# Designing a minibinder against HyaF

How does a small protein hold on to a surface that is part oily and part polar? The site on HyaF, a hydrogenase-1 operon protein from Alphaproteobacteria, mixes leucines and prolines with charged side chains and stretches of loop. A binder has to cover nonpolar surface without crowding it or stranding polar groups away from water. The structures and effects on binding described here are a computer model's predictions, presumably sensible but never measured.

The target sequence is: MSHKIFEAPPSDPKGLTTGLADAVIPEIASLLDDLIENGNEGAIDLRSLPMTDADRDALREKLGTGEVRATLEVAGTSTIEETAIRGVWWIRHEAGDGQIANEQIAITLLPDILRTHPDDLPQGRARLEELLNPSEPEETDL

The 63-residue starting binder is: SPPYELTIEEPKLIAKEGDHELYILNAQLRNKKTGMILPFAAELSKEEAIALKKNIEEVMANQ

Predicted structure:
């Protein structure tokens, strides 16, 4: 037993753990079962939970780190991190001012934000055309 | 609508040693879609328990 239970830390609640990190694990398991059994993707919106910063750190520690990490710099910063649990991803979006706009645990084979959508392919082909047919400089006489 | 329903208790004294008091704040969330219960609790000082309870209620009110 820790003797620290009788210390009076600061009244700031952001450094306190509440056990929500442990409480979320069964919900992740249920969503992962649904993905396995029915192919249904899911998510837990961490902003809808009253997690403290310490709770978030504890959850991140529990889920661990996997093999994939991506960063998108589009109107802010999005990080997409595979956890040590296959099919479970930590996704966080920070606005341009650094405030967290969205944070979630995604249960999926591949987060959709990482997917090239077919509707974007024509634009990609058009940009590639510039490499195939570069603008010609004014011809010089030989 | 908010995806979770909060039930939260008043902080309760659970231990006292000299001038130091230990409180417990018990709470739960119910997932409205699945009915799953997410119980959680913290053992902390009285001042911490009051501050944490206020913070939890504030977060849930802003859903």
């Amino acid at each position: 037993m820790s003797h620290k239970i009788f210390e009076a830390p600061p009244s700031d609640p952001k450094g306190l753990t509440t056990g929500l990190a442990d409480a979320v694990i069964p919900e992740i398991a249920s969503l992962l079962d649904d993905l396995i059994e029915n192919g249904n993707e899911g998510a837990i919106d961490l902003r809808s939970l009253p997690m403290t910063d310490a709770d978030r750190d504890a959850l991140r520690e529990k889920l661990g780190t996997g093999e994939v990490r991506a960063t998108l710099e589009v109107a802010g910063t999005s990080t997409i991190e595979e956890t040590a649990i296959r099919g479970v991803w930590w996704i966080r979006h920070e606005a341009g001012d650094g405030q967290i706009a969205n944070e979630q645990i995604a249960i999926t084979l591949l987060p959709d934000i990482l997917r090239t959508h077919p509707d974007d392919l024509p634009q990609g082909r058009a940009r590639l055309e510039e490499l195939l047919n570069p603008s010609e400089p004014e011809e010089t006489d030989l | 609508s908010p995806p979770y329903e909060l039930t939260i208790e008043e902080p309760k004294l659970i231990a006292k040693e000299g001038d130091h008091e230990l409180y417990i704040l018990n709470a739960q969330l119910r997932n409205k879609k699945t009915g799953m219960i997410l119980p959680f609790a913290a053992e902390l000082s009285k001042e911490e328990a009051i501050a944490l309870k206020k913070n939890i209620e504030e977060v849930m009110a802003n859903q």

The binder's fourth strand lies along the target's Thr18 to Glu27, and its helix meets the loop around the target's Pro50. Every mutation is made in the binder, on the best design so far, and judged against that design.

## 1. Tyr4Arg

Tyr4, on the binder's first strand, hydrogen-bonds to the target's Glu27 and rests against Ser48 and Leu49. What does a positive charge do here?

Computed binding stays about level, and tyrosine is kept. Arginine forms a salt bridge with Glu27 and still touches Leu49, but the binder's Asn31 loses its hydrogen bond to Glu27. The gains and losses may cancel.

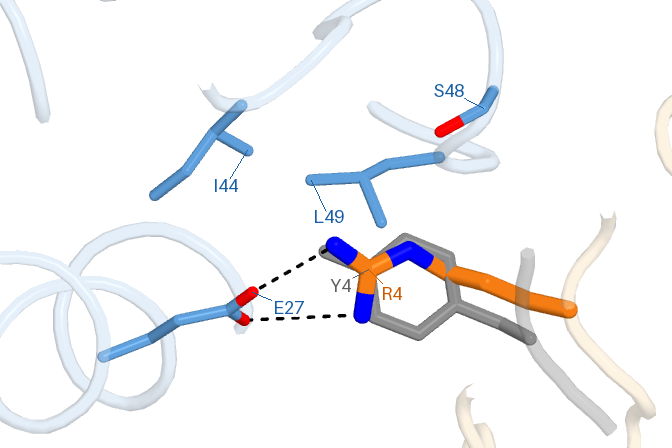
Tyr4Arg near Glu27, Ser48 and Leu49, with the old side chain gray, the new one orange and target residues blue. In every panel, a dashed line is a polar contact in that particular model; the description keeps to bonds found in a majority of the models.

## 2. Ile56Arg

Ile56, in the binder's helix, leans on the target's Pro50. How does arginine fare there?

Computed binding plunges, and the model cannot place the binder reliably. A long, charged side chain probably makes a poor cover for the nonpolar proline ring.

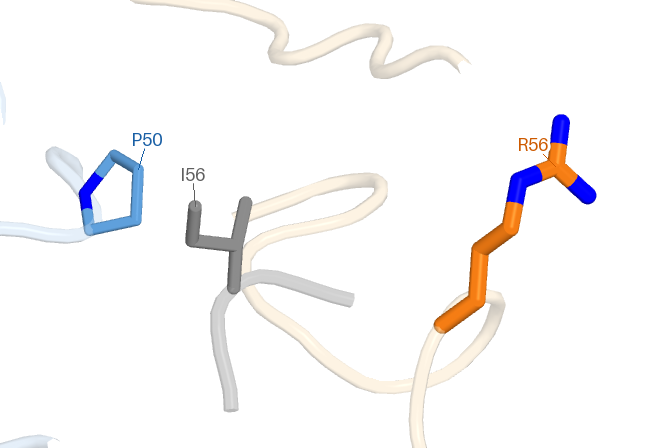
Ile56Arg beside the target's Pro50, with the variant laid onto the earlier design's pose.

## 3. Leu29Phe and Pro39Ala

Leu29, on the third strand, also touches the target's Pro50, while Pro39, on the fourth, only grazes Ala23. What happens when both change?

Computed binding goes far down, and no dependable arrangement emerges. Phenylalanine may crowd the interface, or removing proline may loosen the strand, but the two effects cannot be separated.

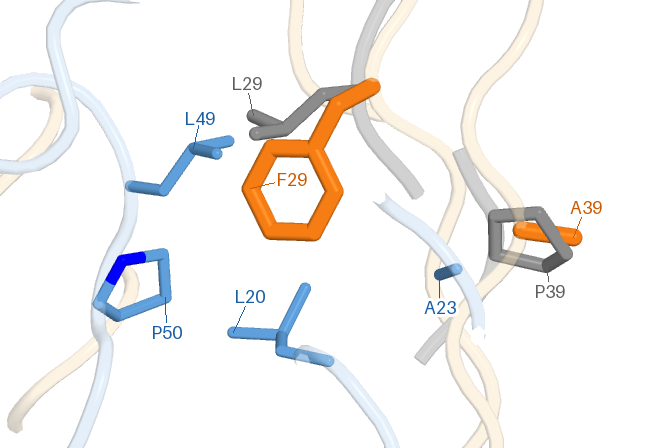
Leu29Phe and Pro39Ala with the target's Leu20, Ala23, Leu49 and Pro50.

## 4. Leu38Ile and Phe40Leu

On the fourth strand, Leu38 sits against the target's Ala23 and Val24, and Phe40 against Thr18, Leu20 and Pro50. Are other nonpolar side chains equivalent?

Computed binding drops steeply. Ile38 retains only Ala23, and Leu40 only Leu20. Thinner packing is the likely cause, though neither mutation can be singled out.

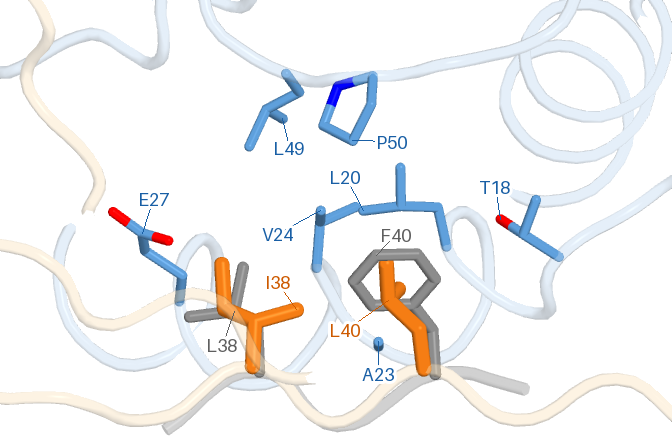
Leu38Ile and Phe40Leu among the target's Thr18, Leu20, Ala23, Val24 and Pro50.

## 5. Leu38Ala and Ala42Val

Leu38 covers the target's Ala23 and Val24, whereas Ala42, farther along the strand, just brushes Thr17 and Thr18. What if one shrinks and the other grows?

Computed binding falls a long way, leaving the binder's placement uncertain. Alanine could leave a gap at position 38, although valine may contribute too.

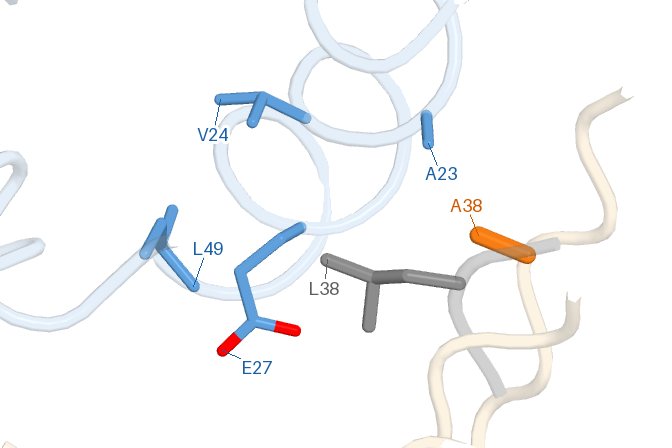
Leu38Ala near the target's Ala23, Val24, Glu27 and Leu49.

## 6. Leu38Ala and Ala42Lys

Does it matter if the same trimming of Leu38 is paired with a flexible lysine beside the target's Thr17 and Thr18?

Computed binding again goes sharply down, with no trustworthy placement. Suspicion falls on the shared Leu38Ala, but it is never tested alone.

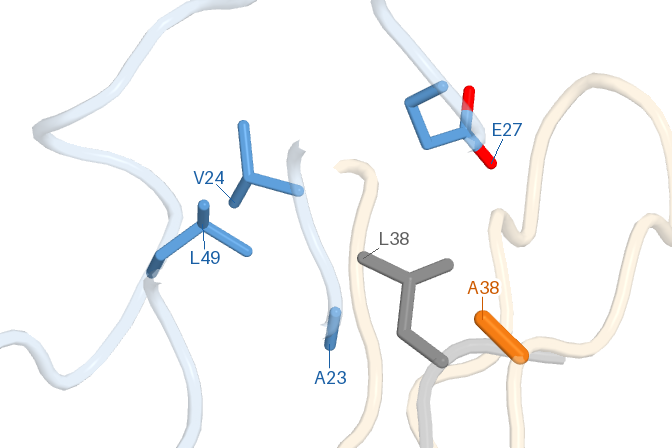
Leu38Ala with the target's Ala23, Val24, Glu27 and Leu49.

## 7. Glu17Gln

Glu17, on the binder's second strand, touches the target's Phe6. Does its charge matter?

Computed binding hardly moves, so glutamate stays. The similarly shaped glutamine keeps the Phe6 contact, suggesting that the negative charge is dispensable.

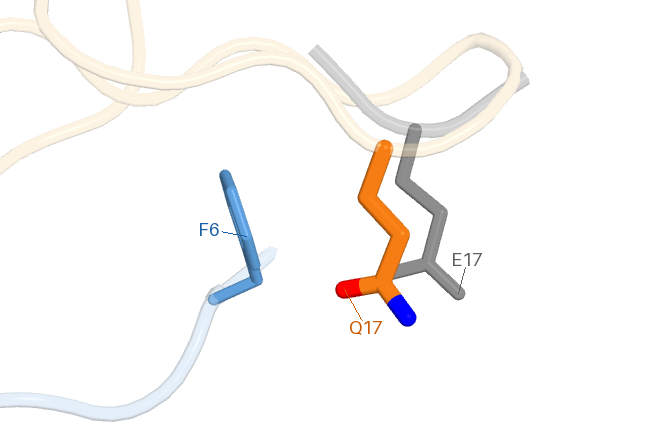
Glu17Gln beside the target's Phe6.

## 8. Leu38Tyr

What happens when tyrosine replaces leucine over the target's Ala23 and Val24?

There is a large drop in computed binding. Tyrosine keeps Ala23 and hydrogen-bonds to the target's Glu27, but it leaves Val24, and the binder's Tyr4 stops packing against Glu27. The new bond apparently cannot repay the lost fit.

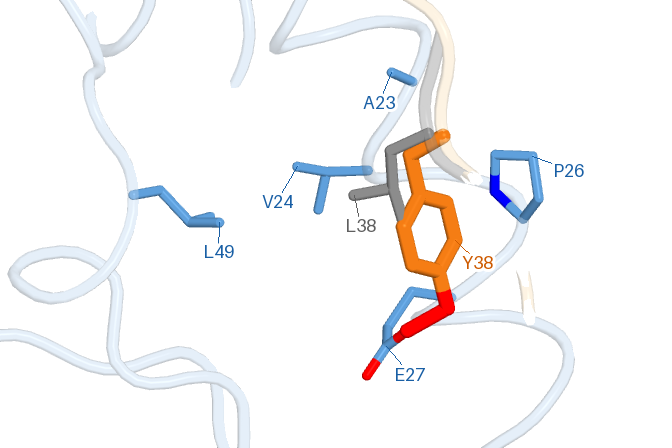
Leu38Tyr near the target's Ala23, Val24, Pro26 and Glu27.

## 9. Thr7Ser and Val59His

Thr7, on the first strand, has no lasting contact with the target, and Val59, in the helix, touches the target's Pro50. How do serine and histidine compare?

Computed binding goes up greatly, making this the best design so far, and both mutations are carried forward. His59 lies against the target's Leu49 and Pro50 and hydrogen-bonds to the backbone of Arg47 and Leu49. Ser7 still makes no steady contact. Histidine, which suits a loop with available backbone groups, is the likelier contributor, though the pair is only tested together.

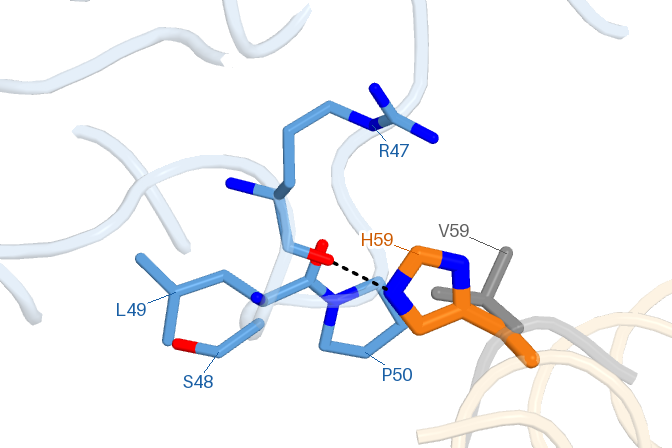
Val59His beside the target's Arg47, Ser48, Leu49 and Pro50.

## 10. Glu17Arg

Glu17 still touches the target's Phe6. What does reversing its charge do?

Computed binding goes down. Arginine finds no regular partner, and the binder shifts, pulling its Phe40 off the target's Pro50. The local contacts do not explain why it moves.

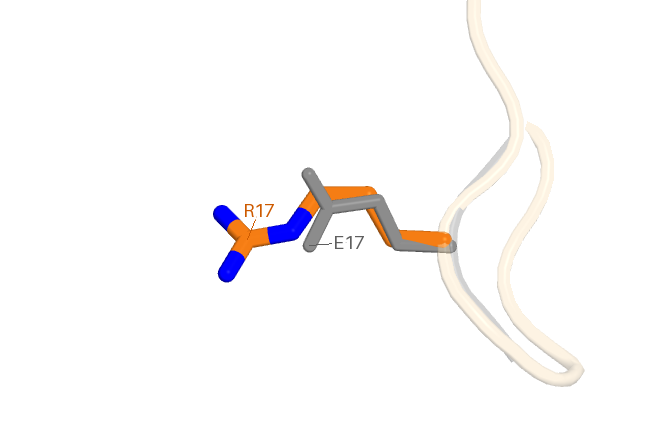
Glu17Arg, with the old binder laid onto the new pose and no target residue close enough to draw.

## 11. Phe40Val

Phe40 spans the target's Thr18, Leu20 and Pro50. How much depends on its ring?

Computed binding is essentially unchanged, and phenylalanine remains. Valine keeps Thr18 and Leu20 but gives up Pro50, while the binder's Leu29 and Leu38 now reach Leu20, perhaps compensating. This tolerance hints that Leu38Ile drove the loss in design 4, although leucine at position 40 is never tested alone.

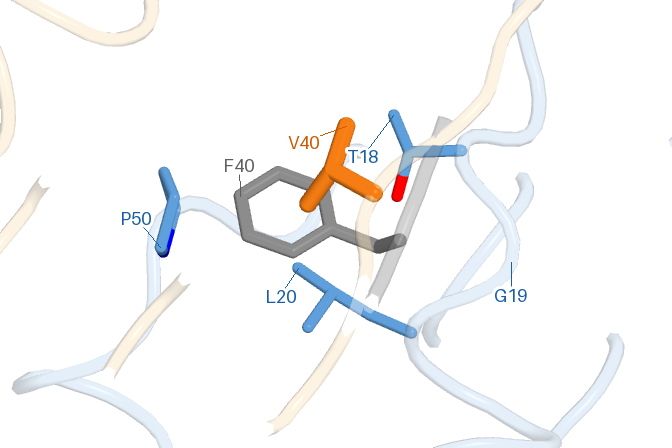
Phe40Val with the target's Thr18, Gly19, Leu20 and Pro50.

## 12. Leu38Pro

In the best design so far, Leu38 meets the target's Ala23, Val24 and Glu27. How does proline behave in its place?

Computed binding tumbles far down. The binder shifts, Pro38 touches only the target's Pro26, and the neighboring Met36 loses its hold. Proline lacks leucine's reach and a backbone NH, so it probably disturbs both packing and strand.

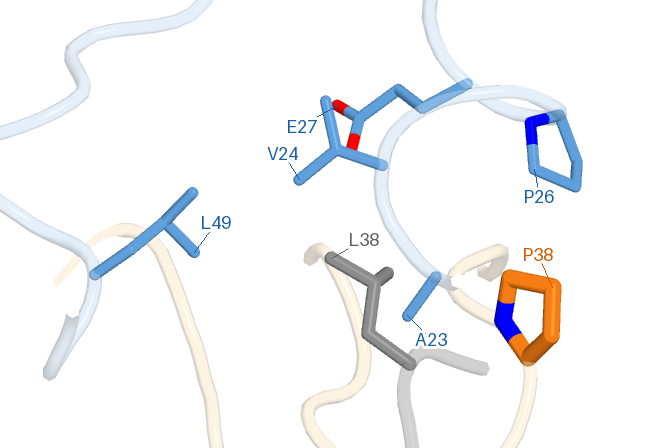
Leu38Pro near the target's Ala23, Val24, Pro26 and Glu27.

## 13. His59Met and Met60Ser

His59 bonds to the backbone of the target's Arg47 and Leu49, and Met60 rests on Pro50. What follows when both are replaced?

Computed binding suffers a large fall. Met59 lies against the target's Ser48, Leu49 and Pro50 without those hydrogen bonds, and Ser60 makes no steady contact. Either the missing bonds or the reduced cover on Pro50 could be responsible.

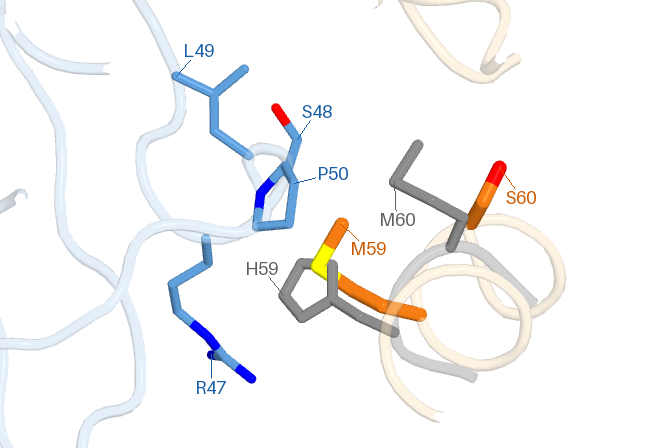
His59Met and Met60Ser beside the target's Arg47, Ser48, Leu49 and Pro50.

## 14. Leu38Phe

How does a ring without a hydroxyl compare with leucine against the target's Ala23, Val24 and Glu27?

Down goes computed binding. Phenylalanine touches the target's Ala23 and Leu49 but misses Val24, and the binder shifts. Being nonpolar seems insufficient here without the matching shape.

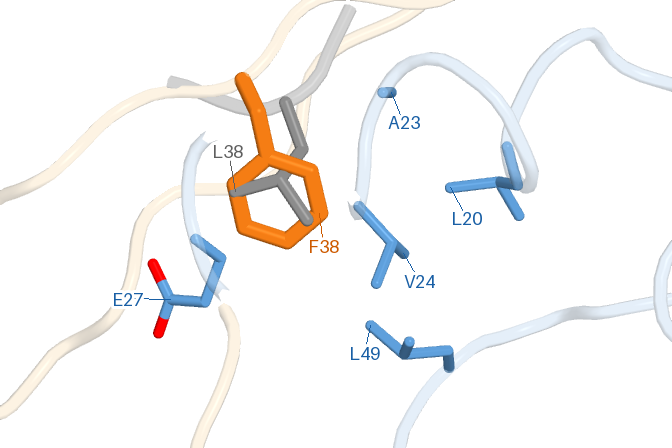
Leu38Phe among the target's Leu20, Ala23, Val24 and Leu49.

## 15. Glu17Leu

What does a nonpolar side chain do where Glu17 meets the target's Phe6?

Computed binding holds steady, and glutamate is retained. Leucine has no lasting contact with Phe6, so that contact appears to matter little. Its loss alone is therefore unlikely to explain the result with arginine.

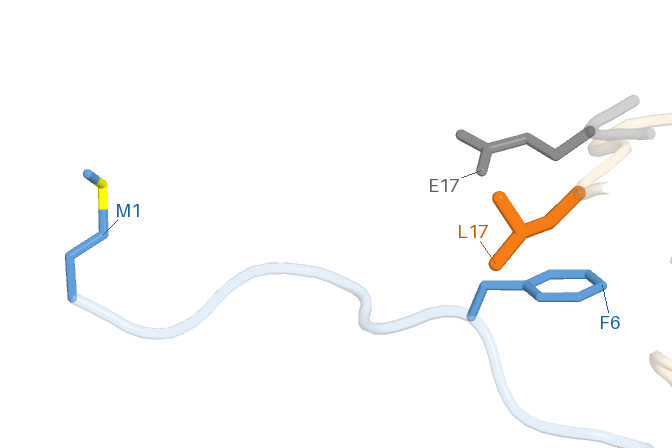
Glu17Leu with the target's Met1 and Phe6.

## 16. Asn55Trp

Asn55, in the binder's helix, has no steady contact with the target. What happens with a much larger side chain?

Computed binding goes up, and Trp55 joins the best design so far. It lies against the target's Pro13, Pro50, Met51 and Thr52, and the binder's Leu52 gains contact with Pro13. The broad ring probably helps by bridging two parts of the target that asparagine cannot reach.

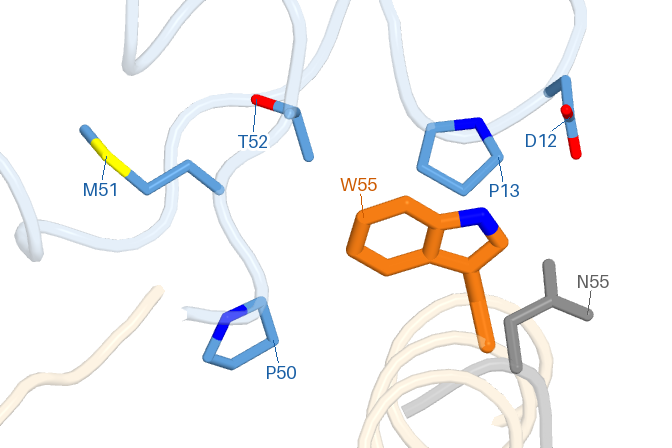
Asn55Trp among the target's Pro13, Pro50, Met51 and Thr52.

## 17. Leu38Gln

Leu38 rests on the target's Ala23 and Val24. How does a polar side chain of similar size do?

Computed binding declines, so leucine stays. Glutamine touches the target's Ala23 and Pro26 and hydrogen-bonds to Glu27, but lets go of Val24. As with tyrosine, the bond seems a poor trade for nonpolar fit.

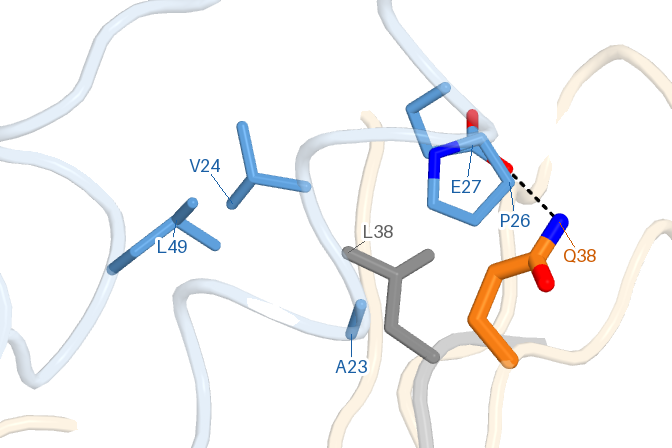
Leu38Gln near the target's Ala23, Val24, Pro26 and Glu27.

## What this target wants

The best design overall is design 16, which carries Thr7Ser, Asn55Trp and Val59His. Its computed binding is far above that of the start, and the model is confident about its interface.

Its sequence is: SPPYELSIEEPKLIAKEGDHELYILNAQLRNKKTGMILPFAAELSKEEAIALKKWIEEHMANQ

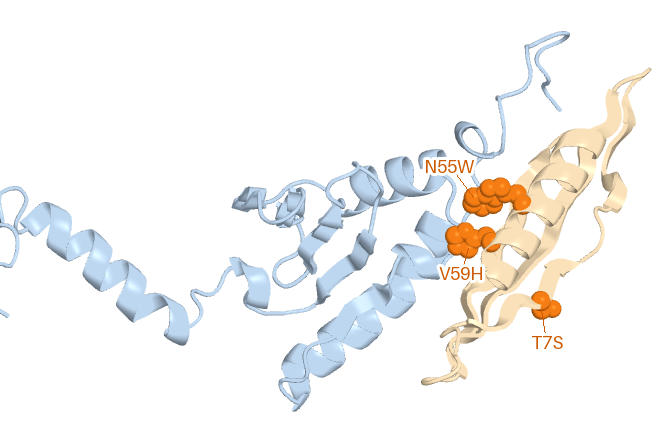
The final complex, with the target pale blue, the binder pale orange and the side chains that differ from the start as orange spheres.

The predictions favor a binder that surrounds the target's Pro50. The binder's Leu29, Ile56 and Met60 supply nonpolar cover, and a broad aromatic side chain at position 55 links Pro50 to Pro13. At position 59, histidine offers both packing and hydrogen bonds to the loop's backbone, though its share of the gain is inferred.

On the fourth strand, the predictions favor leucine at position 38, over the target's Ala23 and Val24. Every design that replaces it fares worse, and the replacements that can be placed all miss Val24. Position 40 accepts phenylalanine or valine against the target's Thr18 and Leu20, while the binder's Ala41 pairs backbone to backbone with Thr18. The target's Glu27 takes hydrogen bonds from the binder's Tyr4 and Asn31, and arginine does about as well at position 4. Position 17 tolerates glutamate, glutamine or leucine.

The predictions argue against arginine at position 56 or 17, against replacing His59 and Met60 together with methionine and serine, and against rings, proline or a polar side chain at position 38, even one that gains a hydrogen bond.